Reading an antibody interface, mutation by mutation

The starting design is an antibody Fv, made of VH and VL chains, set against a sheet and a neighbouring helix of a UbiC transcription regulator-associated domain-containing protein from Mycobacterium sp. ACS1612.

Target sequence: MRGGEVRRDTLVVPSGLHPDEVLALAERRAQSQVASDEVVSFVYLHGSRPADSVGAERIWRFSYRVTPRDDT

Starting design: VH: QVQLQESGPGLVKPSETLSLTCTVSGGSISDNQWSWIRQPPGKGLEWIGYIDYEGITIYNPSLRSRVTISVDTSKNQFSLKLSSVTAADTAVYYCARATLIKKTLTMLIHIWGQGTMVTVSS VL: DIQMTQSPSSLSASVGDRVTITCQASQDISGIINWYQQKPGKAPKLLIYDAKNLETGVPSRFSGSGSGTDFTFTISSLQPEDIATYYCQQARSQRSTFGLGTKVDIK

This is the structural model for those sequences.
Amino acid sequence: MRGGEVRRDTLVVPSGLHPDEVLALAERRAQSQVASDEVVSFVYLHGSRPADSVGAERIWRFSYRVTPRDDT
Amino acid sequence: QVQLQESGPGLVKPSETLSLTCTVSGGSISDNQWSWIRQPPGKGLEWIGYIDYEGITIYNPSLRSRVTISVDTSKNQFSLKLSSVTAADTAVYYCARATLIKKTLTMLIHIWGQGTMVTVSS
Amino acid sequence: DIQMTQSPSSLSASVGDRVTITCQASQDISGIINWYQQKPGKAPKLLIYDAKNLETGVPSRFSGSGSGTDFTFTISSLQPEDIATYYCQQARSQRSTFGLGTKVDIK
């Protein structure tokens, strides 16, 4: 896929985090998934659900855009 | 066609809470996201935050401790509350609809309300 | 925080002139820059998104280009109805920031 590829992933985090905190974690996870010549841009949170019946953790769905690193 | 209209008091005293409502017509508020943006007189635009159809809120970090954005689906409205206001919060406040183009993951602010001036003065 | 340095702050040109406005980002924004037009007393209107894509219904005299940190907005032939203030916006993150604007006027 050419630059501007959209990818999706999930993140399991403690319940009670603010969406801003979840967004920051999602950005870090997305950055860990890309090649050294790629840049993560624009990360979007879709929603969450309990990870299990206990509800101590939540599974968040998110999407992110990947573009080639622009050196010039 | 989707239209947005801001409403609320035009004058707010320092230390009080600024409260605005945006009424959505010609479309459902169960759509993408709903944003607040402000513009101090003679200055540029400042994004405040948004709320999406699932109730997820993302706020400008510089305002986060004072901002609440909420939705009332039964009235097809969303609202802004900004607490502990000062003269620096004097601005035209716009509500807006952001559309997410899923294929490219592009967020575009196409539809804006007409704006409402809020003055913070003692 | 990504700062957007927009220039010039104002300009005057004649009908038919080519007008160029620039924005420089404090860091690479991956081409995720939008351009808005705001006429006096009105809300901003999106013209160009992701550096060079025209929004639906926007006249072709408006265009955008650039990459990395340096971006350009061009009106190929200025019309009387283009009197407005123009803003760039980086949208690389959801915590986007705007330039301070460029006021465009007719000589």

Numbering runs sequentially along each chain. Binder residues carry VH or VL, and unprefixed residues are the target's. All structures and effects on binding here come from computation, with nothing measured in an experiment.

CDR-H3 lies on the sheet, where VH L105 nestles among V6, F42, S63, Y64 and R65, while VH L100 and VH M107 meet Y44. From CDR-H2, VH I56 rests on P19 and W60, and VH I58 on P19 and L23. VL loops touch the strand from V40 to V43, and salt bridges join VH R64 to D20 and VL D50 to R65. Each trial is compared with the baseline, the best design so far.

1. If VH L100->P + VH K102->E + VL R95->S were the only changes, would binding stay the same? No, it is predicted to fall sharply. VH L100 leans on Y44 in the baseline, while the other two residues only graze V6 and E27. The variant has no reliable pose. Proline may distort CDR-H3, but the mutations cannot be judged separately.

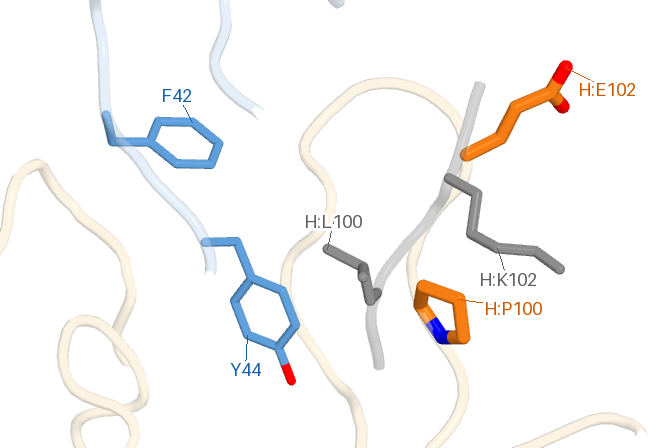
VH K102->E and VH L100->P near F42 and Y44, with old side chains gray, new ones orange and target residues blue. Throughout, dashed lines are the polar contacts of just the one model drawn; the text counts only contacts that most of the models share.

2. The VH Q33->F variant binds better than the baseline: agree or disagree? Disagree; it is predicted to bind worse. The CDR-H1 glutamine just brushes Y44, and with phenylalanine the complex cannot be placed with confidence. Perhaps a rigid, nonpolar ring fits poorly beside that tyrosine.

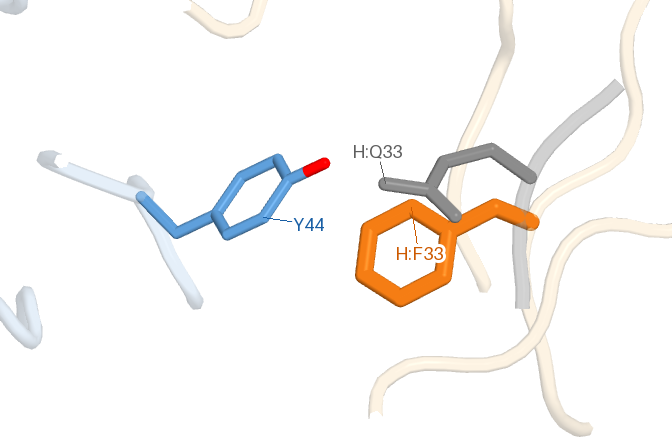
VH Q33->F beside Y44.

3. Would VH M107->I hurt how the binder sticks? Yes, it is predicted to hurt. Methionine lies against F42 and Y44, whereas the variant's pose is uncertain. Isoleucine is also hydrophobic, but it branches next to the backbone, which may be awkward here.

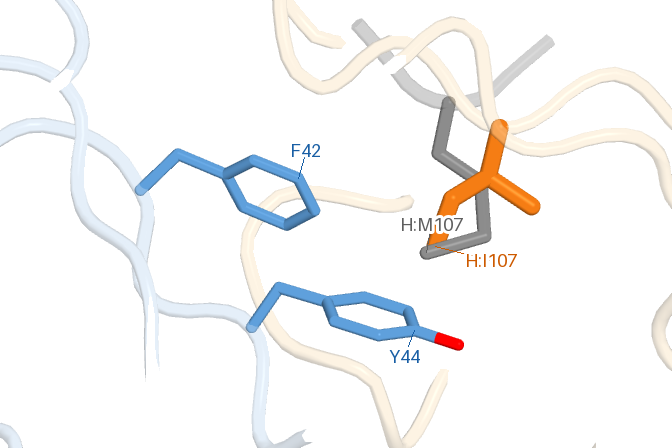
VH M107->I with F42 and Y44.

4. What does VH D52->N do to binding? It enhances predicted binding and joins the baseline. The CDR-H2 aspartate hardly reaches Y44, L45 and H46. Asparagine hydrogen-bonds to Y44 and the L45 backbone, and VH I56 gains contact with G47. An amide can donate hydrogen bonds where a carboxylate cannot, which probably suits this strand.

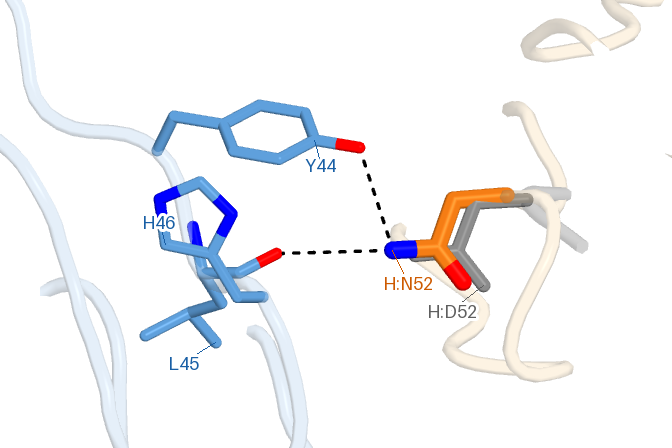
VH D52->N with Y44, L45 and H46.

5. True or false: would VH L100->F cost the binder some binding? True, and the predicted loss is large. Phenylalanine keeps leucine's contact with Y44 and adds F42, but VL I32 leaves S41 and the salt bridge from VL D50 to R65 breaks. The larger ring may gain its contact by disturbing the fit of VL.

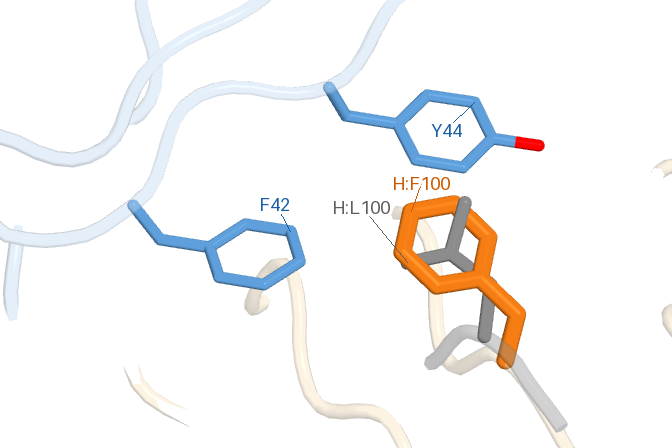
VH L100->F against F42 and Y44.

6. Does VH I58->F do anything to binding at all? Yes, it strengthens modelled binding and is carried forward. Isoleucine covers P19 and L23, and phenylalanine extends that cover to D20 and L45, although VL I32 loses S41. The ring seems to fill the largely hydrophobic space between helix and sheet more completely.

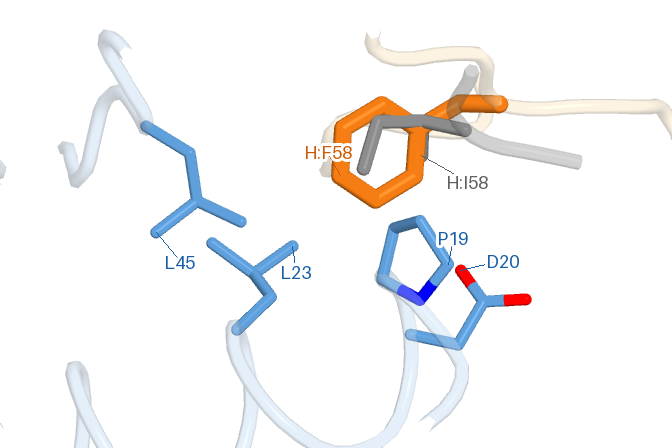
VH I58->F among P19, D20, L23 and L45.

7. With only VH I56->Q + VH L100->W + VL Q94->L changed, would binding hold steady? No, a steep drop is predicted. In the baseline, VH I56 sits on P19, G47 and W60, VH L100 on Y44, and VL Q94 hydrogen-bonds to the V43 backbone. No dependable pose emerges for the variant. Added polarity, added bulk or the loss of an amide could each contribute.

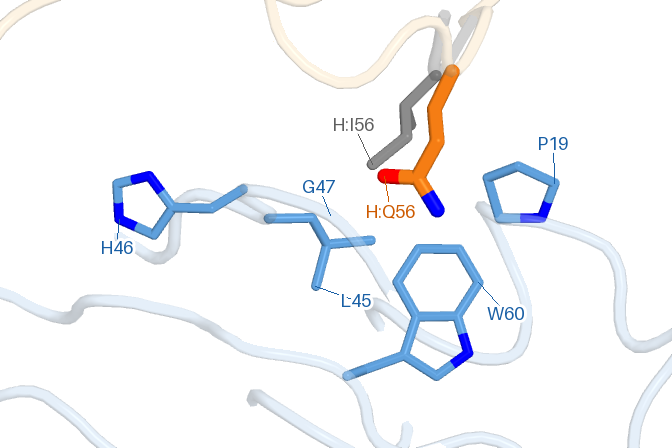
VH I56->Q near P19, G47 and W60, with the variant laid onto the earlier design's pose.

8. Would you agree that VH M107->L makes a better binder? The prediction disagrees: it is about equal, so the baseline stands. Methionine now only skims F42 and Y44, and leucine makes no consistent target contact. Since leucine is tolerated, isoleucine's earlier trouble may reflect shape, though that trial had a different baseline.

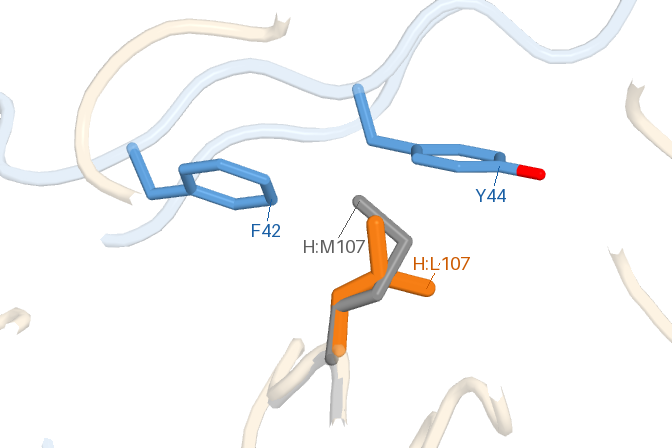
VH M107->L near F42 and Y44.

9. Would VH L105->S + VL S30->D harm binding? Yes, it is expected to do great harm. Leucine touches V6, F42, Y44 and S63 through R65, of which serine keeps only V6. VL residue 30 trades S41 for V39. VL R92 and VL Q94 also lose polar contacts, despite some new packing elsewhere. Removing the leucine is a plausible cause, though the aspartate may share the blame.

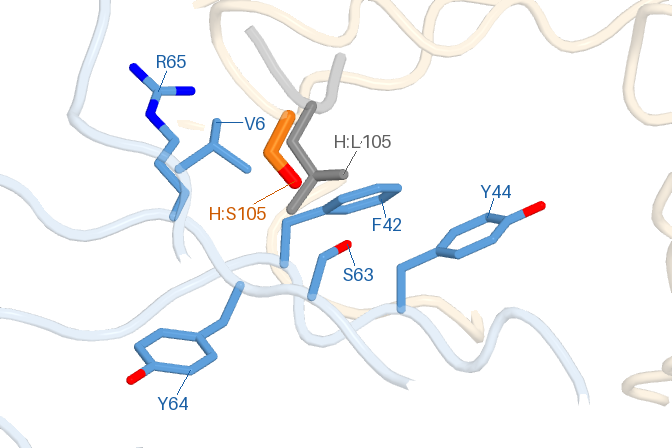
VH L105->S with V6, F42, Y44, S63, Y64 and R65.

10. How does VL R92->K affect binding? It leaves predicted binding about unchanged and is not kept. Like arginine, lysine hydrogen-bonds to the backbone of V40 and S41, but it lacks the salt bridge to E27. That bridge apparently adds little while the strand contacts remain.

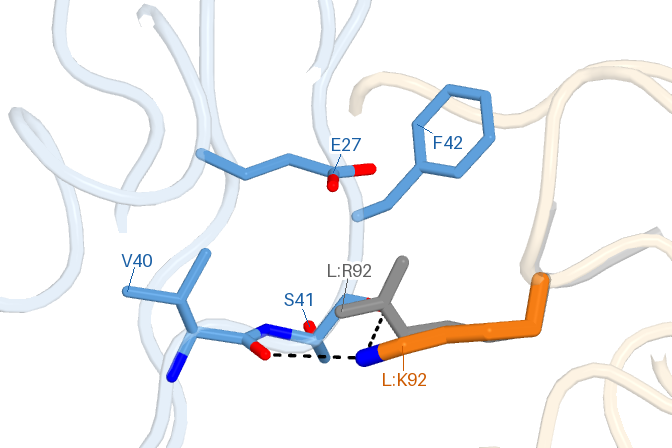
VL R92->K with E27, V40, S41 and F42.

11. Is it true that VH L105->R + VL S30->L + VL D50->E would cost binding? It is, with a heavy loss predicted. The mutations replace the leucine on the sheet, a serine against S41 and the aspartate paired with R65, and the resulting pose is unreliable. Arginine could be unwelcome on a hydrophobic patch beside R65, but its effect is not isolated.

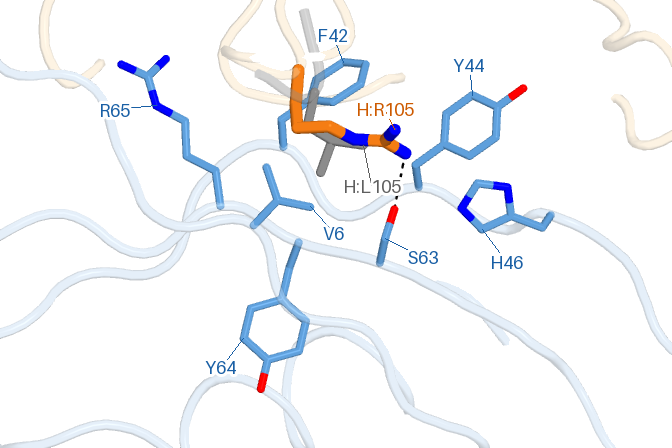
VH L105->R with V6, F42, Y44 and R65.

12. Does VH E54->V + VH F58->Y + VL I32->N make any difference? Yes, it greatly weakens computed binding. Valine gives up the salt bridge from VH E54 to R61. Tyrosine swaps the packing on P19, D20, L23 and L45 for a hydrogen bond to the V43 backbone, and VL residue 32 leaves F42 to graze R65. The whole pose shifts, so no single mutation can be blamed.

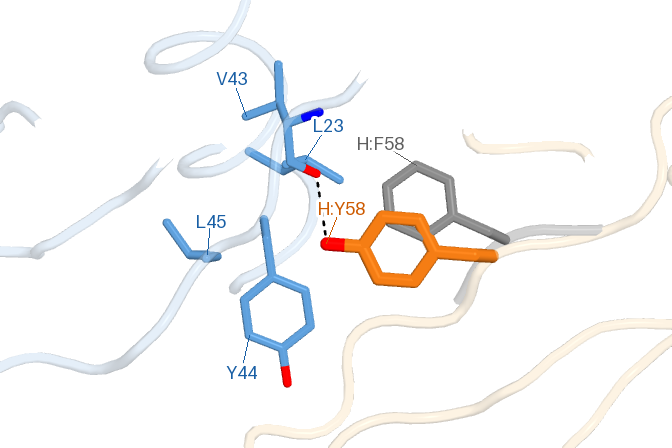
VH F58->Y near L23, V43, Y44 and L45, with the old binder laid onto the new pose.

13. If only VH I56->V + VH K102->E + VH M107->L differed, would binding be the same? No, it is predicted to increase, and all three enter the baseline. Valine keeps W60 while relinquishing P19 and G47, leucine grazes F42, and VL R95 gains contact with D20. Glutamate, like the lysine before it, brushes V6, and it also approaches R8, where a negative charge may be welcome. These modest contacts do not clearly explain the gain.

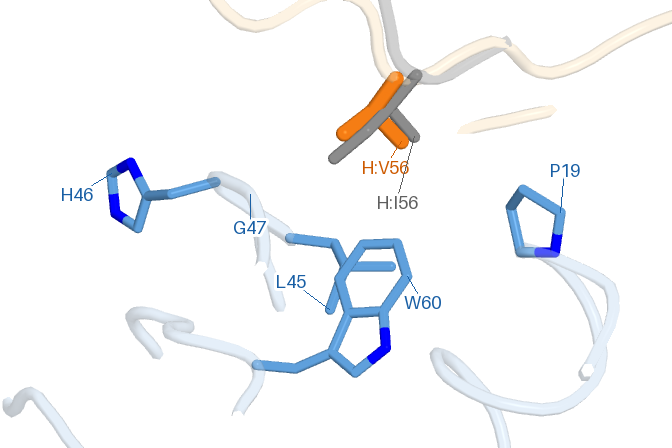
VH I56->V with P19, G47 and W60.

14. Agree or disagree that VH V56->S improves the binder? Disagree; it is predicted to bind far worse. Serine still touches W60, as valine does, but VH N52 loses its hydrogen bond to Y44 and VH F58 loses D20. A hydrophobic side chain here may both cover the tryptophan and steady the rest of CDR-H2.

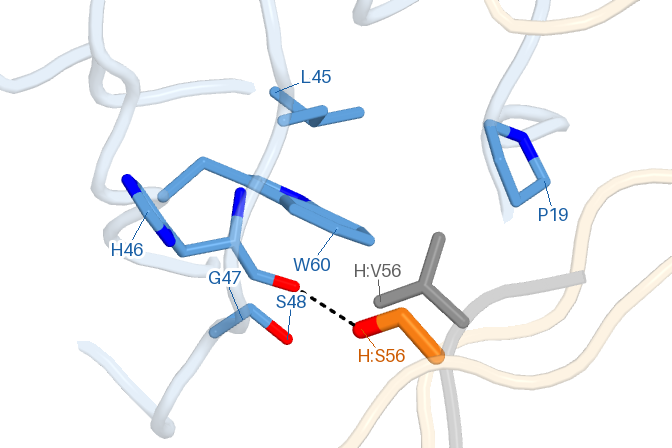
VH V56->S with P19, G47 and W60.

15. Would VH V56->N + VH T104->D + VL S30->T hurt the binder's grip? Yes, severely, according to the prediction. Asparagine keeps W60 and adds a hydrogen bond to the H46 backbone, threonine adds one to the S41 backbone, and VH residue 104 retains its backbone bond to R65. However, VH F58 loses D20 and L23, and VH N52 loses its bond to Y44. This fits a dislike of polar residues at VH 56, without proving it.

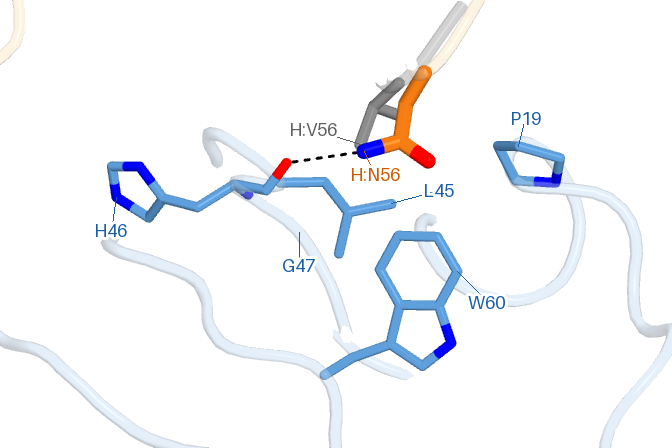
VH V56->N with P19, H46 and W60.

16. What does VH Q33->D + VL I32->N do to binding? It improves predicted binding, and the pair becomes part of the baseline. Aspartate turns packing on Y44 into a hydrogen bond, while VH N52 loses its own bond to that residue. Asparagine exchanges packing on F42 for hydrogen bonds to R65 and the S41 backbone. VH L105 gains a backbone bond to R65 as the VL D50 salt bridge disappears. Short polar side chains seem to suit these spots together, though the same asparagine appears in the losing combination of trial 12.

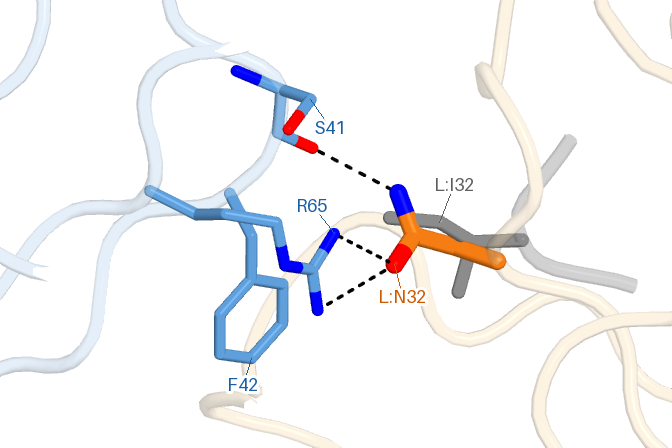
VL I32->N with S41, F42 and R65.

17. True or false: does VH F58->L give up some binding? True, modelled binding declines. Leucine holds P19 and D20 but no longer reaches L23 or L45, and VL R92 loses its hold on S41. As with the original isoleucine, a smaller aliphatic side chain appears less able to span helix and sheet.

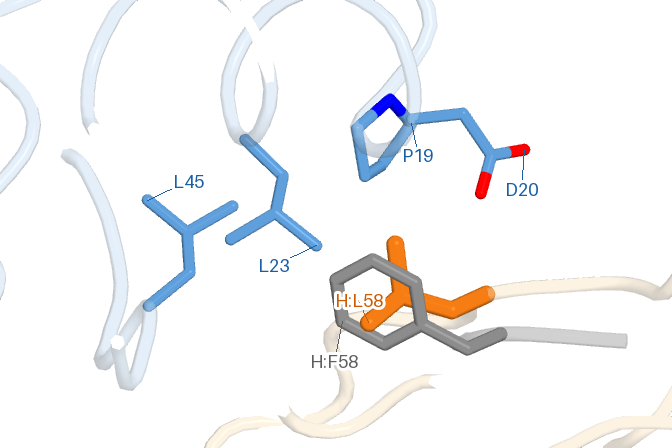
VH F58->L with P19, D20, L23 and L45.

18. Does VH T104->I change binding at all? Not really; it is predicted to be about neutral, and threonine stays. Both residues bond to R65 through the backbone, which may explain the tolerance. Nearby, VL D50 regains its salt bridge to R65 while VH L105 and VL N32 lose hydrogen bonds to it.

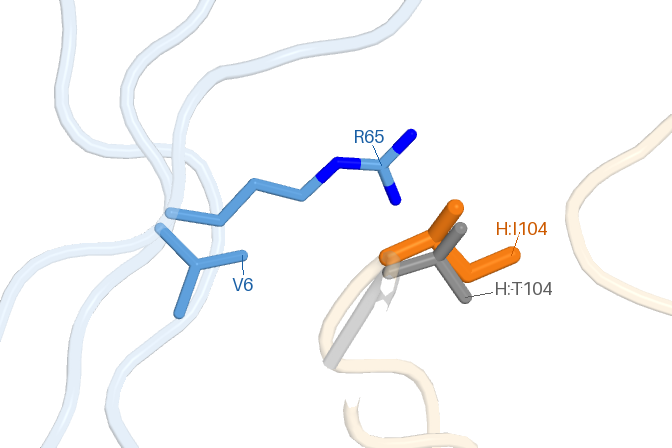
VH T104->I near V6 and R65.

The best design overall comes from trial 16. It carries VH Q33->D + VH D52->N + VH I56->V + VH I58->F + VH K102->E + VH M107->L + VL I32->N, has a confidently modelled interface, and is predicted to bind far better than the start.

Final design: VH: QVQLQESGPGLVKPSETLSLTCTVSGGSISDNDWSWIRQPPGKGLEWIGYINYEGVTFYNPSLRSRVTISVDTSKNQFSLKLSSVTAADTAVYYCARATLIEKTLTLLIHIWGQGTMVTVSS VL: DIQMTQSPSSLSASVGDRVTITCQASQDISGNINWYQQKPGKAPKLLIYDAKNLETGVPSRFSGSGSGTDFTFTISSLQPEDIATYYCQQARSQRSTFGLGTKVDIK

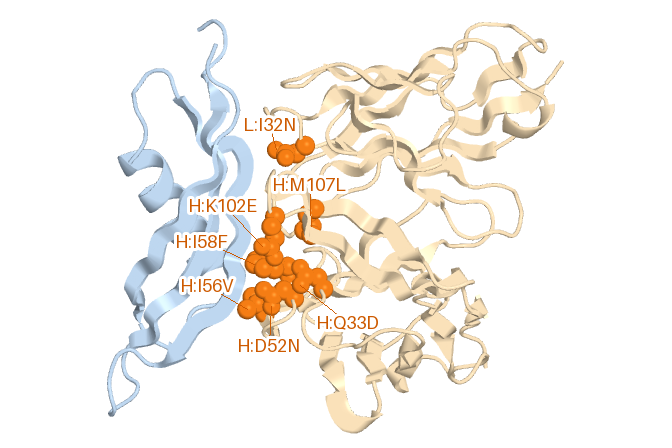
The whole final complex, with the target pale blue, the binder pale orange and side chains that differ from the start as orange spheres.

For this target, the predictions favor well-fitted hydrophobic side chains ringed by hydrogen bonds. Phenylalanine at VH 58 spans P19, L23 and L45, and valine or isoleucine at VH 56 covers W60. Leucine at VH 100 sits on Y44, and leucine at VH 105 fills the patch around V6 and F42, though it is only ever replaced alongside other mutations.

Among polar contacts, the predictions favor asparagine at VH 52 for the L45 and H46 backbone, and the pairing of VH D33 toward Y44 with VL N32 toward S41 and R65. Arginine or lysine at VL 92 serves the V40 and S41 backbone, and the best design retains salt bridges from VH E54 to R61 and VH R64 to D20. They argue against phenylalanine at VH 33 or VH 100, isoleucine at VH 107, polar residues at VH 56 and smaller aliphatic ones at VH 58, and against any new contact that comes at the expense of the surrounding fit.